# Mutating a minibinder against MobC

The starting design is a 64-residue minibinder whose two helices lie against helices of MobC, a plasmid mobilization relaxosome protein from Ruminococcus gnavus.

Target: MKRSIFVGVRFQPEEYEFLCEKAEKDPETRMRTGSKNLSAYVRKKTLQESGYQKELQIQKELKELVYQFRKIGTNINQATKQLHIGYEPAAAADRLEKNMTILEQKMEMLREELKRIYSNQEERKE

Starting design: MSRSERIRRAFRDVMRAYRVLKVALETGLREVRATGDGPRVADDLERLGRRLFVAYRRFLEAMS

Predicted complex (target, then binder):
Amino acid sequence: MKRSIFVGVRFQPEEYEFLCEKAEKDPETRMRTGSKNLSAYVRKKTLQESGYQKELQIQKELKELVYQFRKIGTNINQATKQLHIGYEPAAAADRLEKNMTILEQKMEMLREELKRIYSNQEERKE
Amino acid sequence: MSRSERIRRAFRDVMRAYRVLKVALETGLREVRATGDGPRVADDLERLGRRLFVAYRRFLEAMS
């Protein structure tokens, strides 16, 4: 993926030396030659501290759960229409009950995921 | 309000609408099984289901 946006940042000499020392000790951001890569190190730490990777993971996981909600909602709509016309109401009731149970399980999974990713950062005390 | 908080609040609304629908479903299905009268119960469930889908659409908007 192309990095097409430039942002200039000024550091005091002491801040620059400190960051260089940290980048030298970070094997994940070293150049292929083995040299430190200050820009990669700064980018990695800034994106980590900002929560950018966490935001991407949350969007991916929520998209997948939204798709499951749509599938189950379609099944619920079909069973509700069967119930509405009065054809085999006990069977329609059983289908509704089954799909509602599945939907509840999926919503509970989504709630736990949102709690794992966000709520510990939003609460004041643990 | 942060984006994270808006998303969590929108999902809380989805959960609330679902719980209302679930209670109505449980009550209505007992009546359907006892009397066979599906259409009255289905009208209520369709209305509450629409409320759930409105909350769901607002949740998708908060995600975007």

Binder helix 1 runs along the target from Y118 to L83, mixing hydrophobic contacts with salt bridges. Helix 2 runs back from target H84 to L62.

All structures here, and all gains, losses and ties, are computed estimates rather than measurements. Each candidate mutates the baseline, the best binder so far.

## R8D, F11L and E26R

Problem: On helix 1, R8 touches target Y118 and pairs with E122, F11 meets target L110, R111 and L114, and E26 has no steady partner. True or false: R8D, F11L and E26R together would cost some binding.

Solution: False; predicted binding rises greatly, and this becomes the baseline. The pose shifts, D8 and R26 form salt bridges with target R111 and E97 respectively, and L11 rests against R111. Better charge matching may help, though no mutation is tested alone.

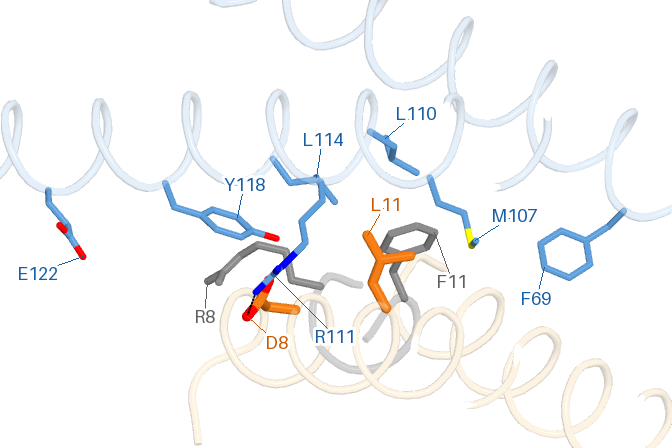
F11L and R8D near target R111, L114 and Y118, with old side chains gray, new ones orange and target residues blue. In every panel, a dashed line is a polar contact in that particular model; some don't hold up in repeat predictions, and the text doesn't count them.

## Y56Q

Problem: On helix 2, Y56 leans against target F69. Rate Y56Q as positive, negative or null for affinity.

Solution: Negative in the prediction, so the baseline stays. Q56 still meets target F69, as binder F59 and L60 now do, so the contacts don't readily explain the loss.

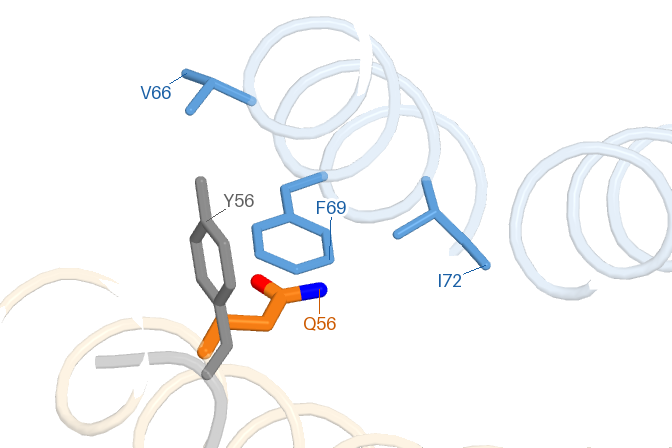
Y56Q beside target V66, F69 and I72.

## Y18Q

Problem: Midway along helix 1, Y18 touches target M100, E104 and M107, hydrogen bonding to E104 and the M100 backbone. Would the Y18Q variant bind weaker than the baseline, or stronger?

Solution: Stronger, as modelled, and Y18Q is carried forward. Q18 keeps only the M100 contacts, while binder L29 reaches target P89 and binder R33 pairs with target E88. The smaller side chain may let that end of the helix settle.

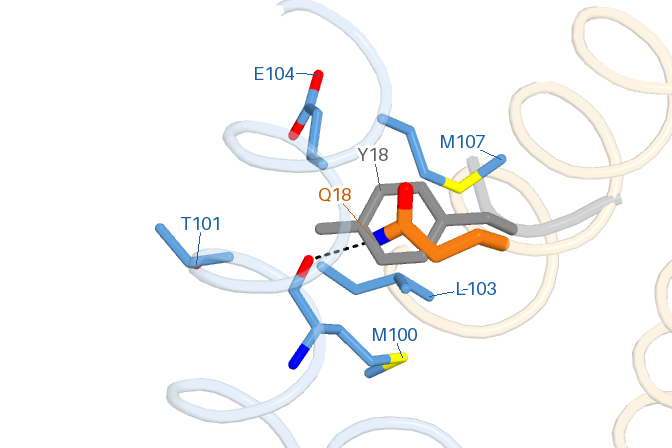
Y18Q beside target M100, E104 and M107.

## M15I

Problem: On helix 1, M15 lies against target M107 and E108. Relative to the baseline, would M15I be expected to raise or lower binding?

Solution: Neither; predicted binding is about unchanged, so M15 stays. Isoleucine, also hydrophobic, keeps both partners. Binder Q18 and R19 gain contacts with target E104, perhaps offsetting Q18's lost hold on target M100.

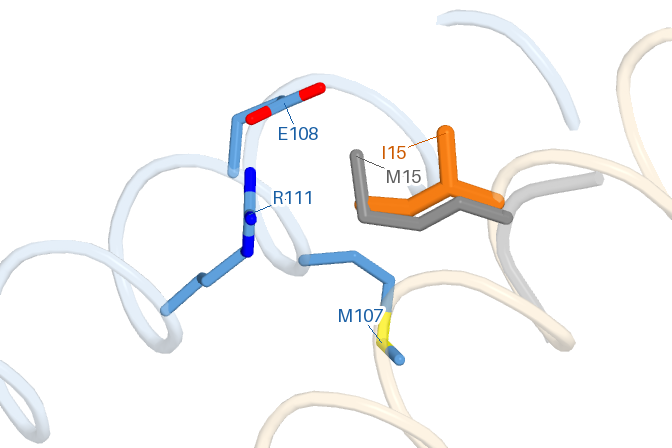
M15I beside target M107, E108 and R111.

## M15I, A42G and V54A

Problem: Binder M15 touches target M107 and E108. On helix 2, A42 nestles among target T80, L83 and H84, while V54 has no lasting contact. Does combining M15I, A42G and V54A reduce affinity?

Solution: No, computed affinity seems steady, and the baseline stands. I15 keeps its partners, G42 only grazes its neighbors, and binder E46 loses hydrogen bonds to target T80 and H84. New salt bridges from binder R19 to target E104 and E108 may compensate.

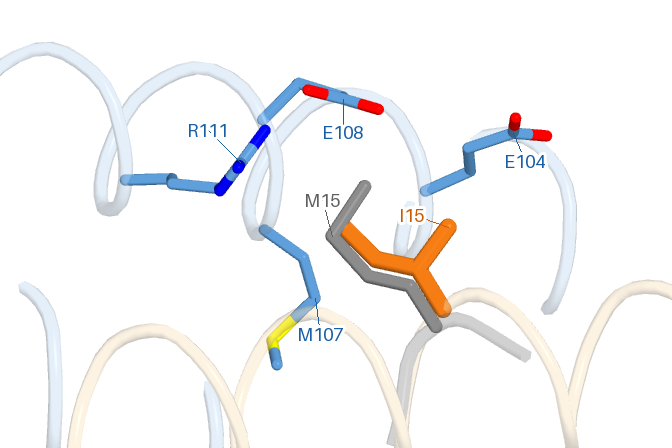
M15I among target E104, M107 and E108.

## R3I, G38F and A42E

Problem: Binder R3 hydrogen bonds to target Y118, G38 brushes target L83, and A42 faces target T80, L83 and H84. If the baseline acquires R3I, G38F and A42E, which direction would binding move?

Solution: Sharply downward, the prediction says, and the set is dropped. No reliable pose emerges. Larger side chains at binder positions 38 and 42 may crowd the target, but their effects can't be separated from that of R3I.

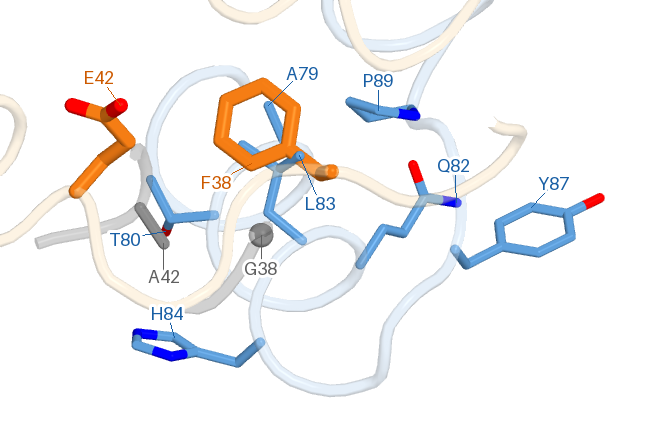
A42E and G38F laid onto the baseline's pose, near target T80, L83 and H84.

## F59L

Problem: Late in helix 2, F59 contacts target L62 and L110. True or false: F59L would cost some binding.

Solution: True; the predicted loss is large, so F59 stays. L59 only skims target L65, and binder R33 and E46 lose their polar links. Leucine is hydrophobic too, but probably too short to bridge the two target helices.

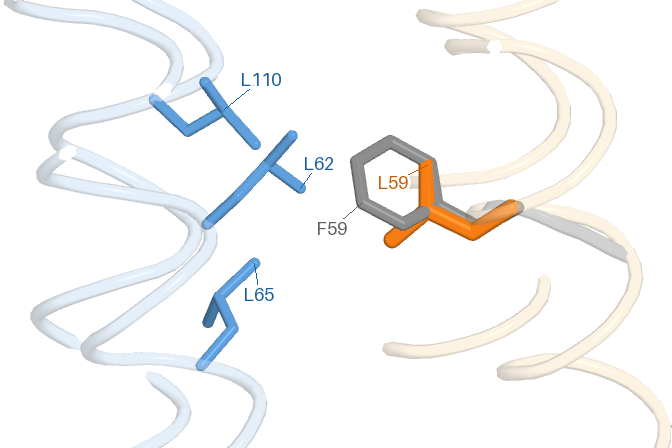
F59L beside target L62, L65 and L110.

## L21V, R30P and F59L

Problem: On helix 1, L21 touches target I76 and M100, while R30 has no regular partner. Binder F59 spans target L62 and L110. Rate L21V, R30P and F59L together as positive, negative or null for affinity.

Solution: Negative, as computed, and none is kept. V21 retains only target M100, P30 gains no partner, and L59 moves to target L65. Losing the ring likely contributes, though why this set suffers less than F59L alone is unclear.

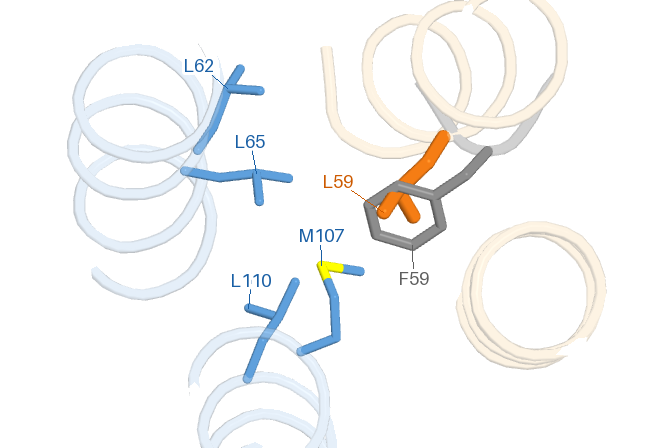
F59L among target L62, L65, M107 and L110.

## Y56Q alongside Q18

Problem: Binder Y56 still rests on target F69, but the baseline now carries Q18. Would the Y56Q variant bind weaker, or stronger?

Solution: Probably neither; the predictions are roughly equal, and Y56 stays. Q56 keeps target F69, which binder L52 and F53 leave and F59 picks up. Given the earlier loss, this mutation's cost seems to depend on the surrounding design.

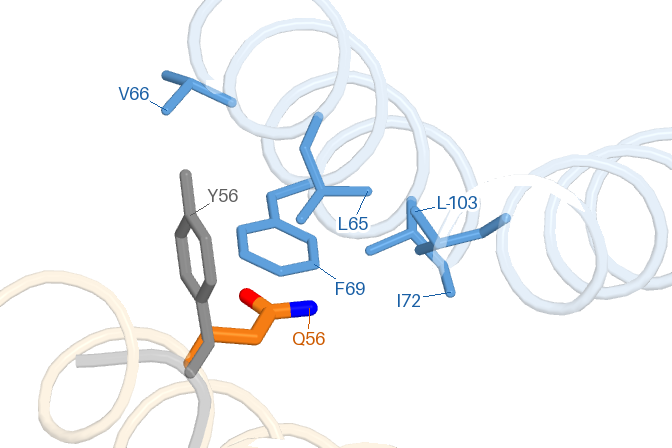
Y56Q near target L65, V66 and F69.

## A42N

Problem: Binder A42 tucks its methyl group against target T80, L83 and H84. Would A42N be expected to raise or lower binding relative to the baseline?

Solution: Lower it, by a wide computed margin, so A42 remains. The candidate cannot be placed on the target with confidence. This lone mutation suggests the site cannot accommodate a larger, polar side chain.

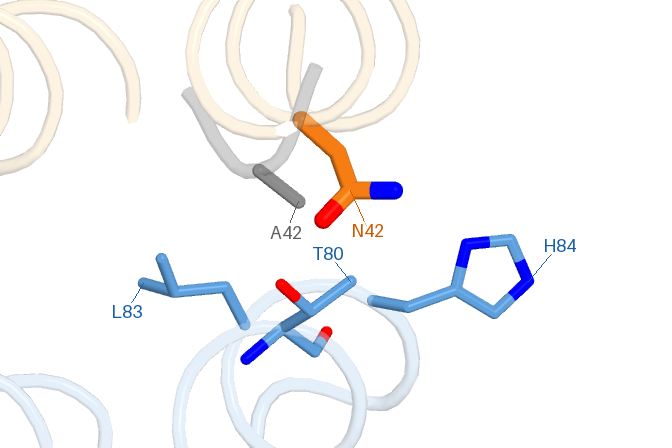
A42N with target T80, L83 and H84.

## L11W

Problem: On helix 1, L11 sits against target M107 and R111. Does L11W reduce the binder's affinity?

Solution: Yes, modelled affinity falls steeply, and L11 is retained. W11 reaches target R111, L114, K115 and Y118, but the pose shifts and binder S4 and R12 lose contacts. The bulky ring probably pushes the helix out of place despite touching more.

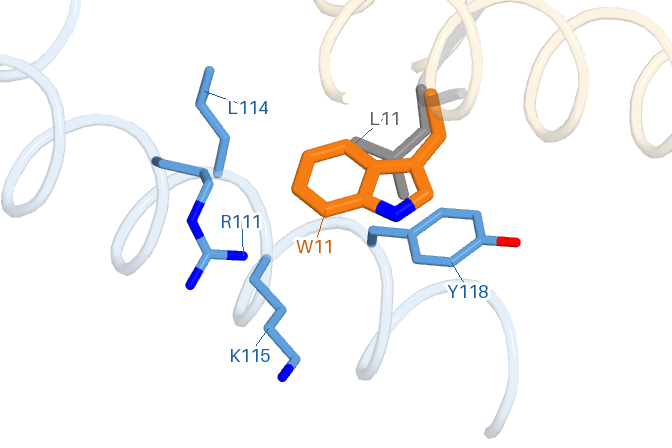
L11W near target R111, L114, K115 and Y118, with the old binder laid onto the new pose.

## L29I

Problem: Late in helix 1, L29 meets target P89 and A93. Supposing the baseline acquires L29I, which way would binding move?

Solution: Probably nowhere; it stays flat in the prediction, and the baseline holds. I29 keeps both partners, and binder P39 picks up target H84. Either hydrophobic shape appears to fit.

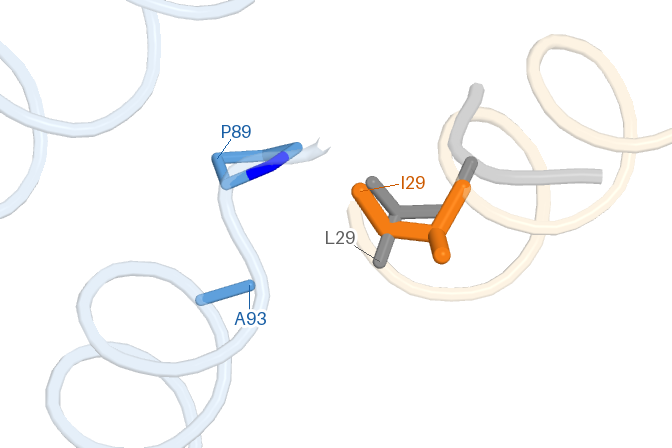
L29I beside target P89 and A93.

## M15I, A42G and Y56Q

Problem: Binder M15 contacts target M107 and E108, A42 meets target T80, L83 and H84, and Y56 touches target F69. True or false: M15I, A42G and Y56Q together would cost some binding.

Solution: False; predicted binding is retained, though the baseline is not replaced. I15 and Q56 keep their partners, while G42 makes only faint contact. Binder R19 pairs with target E104, possibly balancing binder E46's lost hold on target T80 and H84.

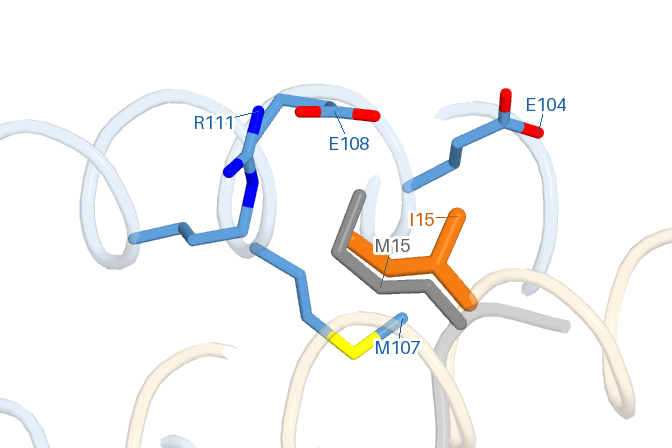
M15I near target E104, M107, E108 and R111.

## V14I

Problem: On helix 1, V14 touches target F69 and M107. Rate V14I as positive, negative or null for affinity.

Solution: Null, by the computed estimate, so V14 stays. I14 contacts target M107 but no longer F69, and its extra carbon apparently adds nothing useful.

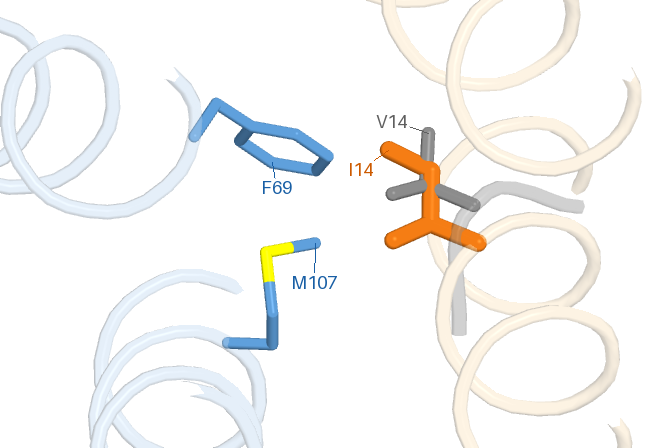
V14I beside target F69 and M107.

## R3L, A42V and G49A

Problem: Binder R3 hydrogen bonds to target Y118. On helix 2, A42 adjoins target T80, L83 and H84, and G49 grazes target I76. Would a candidate with R3L, A42V and G49A bind weaker than the baseline, or stronger?

Solution: Far weaker, as predicted, and it is set aside without a dependable pose. Crowding by branched valine would fit the A42N result, although the other mutations may contribute.

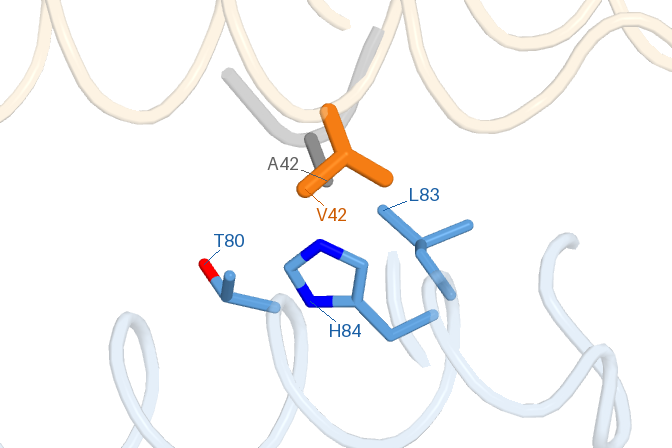
A42V with target T80, L83 and H84.

## L25F

Problem: On helix 1, L25 rests against target L96. Compared with the baseline, should we expect L25F to raise or lower binding?

Solution: Neither; modelled binding is about the same, and L25 remains. F25 keeps target L96 and adds A79 and A93. There seems to be room for a ring, but little reward for filling it.

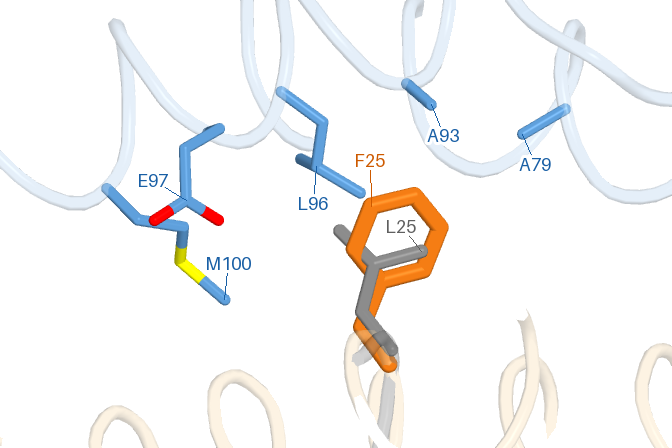
L25F among target A79, A93 and L96.

## R33H

Problem: Binder R33 forms a salt bridge with E88 in a target loop. Does R33H reduce affinity?

Solution: No, predicted affinity seems steady, and the baseline is unchanged. H33 hydrogen bonds to target E88, so a polar contact may be enough here.

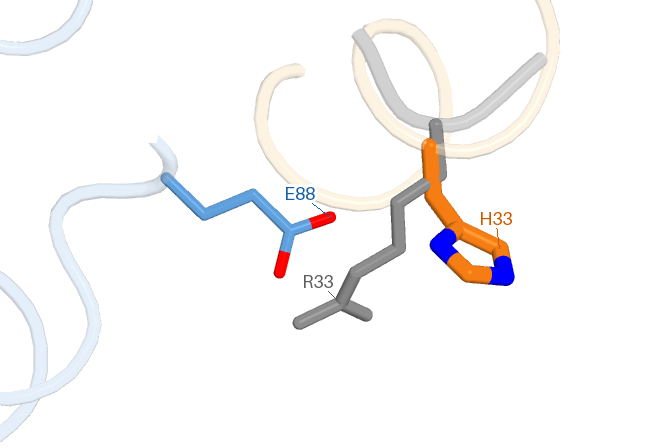
R33H beside target E88.

## What MobC wants from a binder

The best design carries R8D, F11L, Y18Q and E26R, and is predicted to bind far better than the start, with a confidently modelled interface.

Final design: MSRSERIDRALRDVMRAQRVLKVALRTGLREVRATGDGPRVADDLERLGRRLFVAYRRFLEAMS

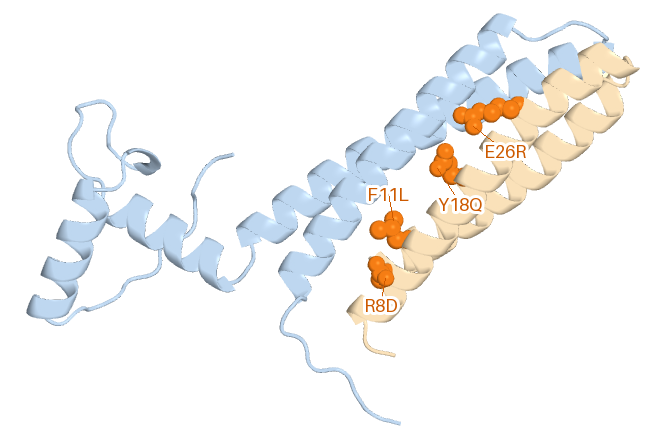
The final complex, with the target pale blue, the binder pale orange and side chains that differ from the start as orange spheres.

On helix 1, the predictions favor a hydrophobic stripe at positions 11, 14, 15, 21, 25 and 29, edged by complementary charges. D8 faces target R111 and R26 faces target E97, though their benefit is seen only together with L11. Glutamine is preferred to tyrosine at position 18. Isoleucine at 14, 15 or 29, phenylalanine at 25 and histidine at 33 are tolerated without gain.

On helix 2, they favor a tiny residue at 42, against target T80, L83 and H84, and phenylalanine at 59 to span target L62 and L110. Tyrosine is the safer choice at 56, beside target F69. They argue against tryptophan at 11, leucine at 59 and, judging by those tried, residues larger than alanine at 42.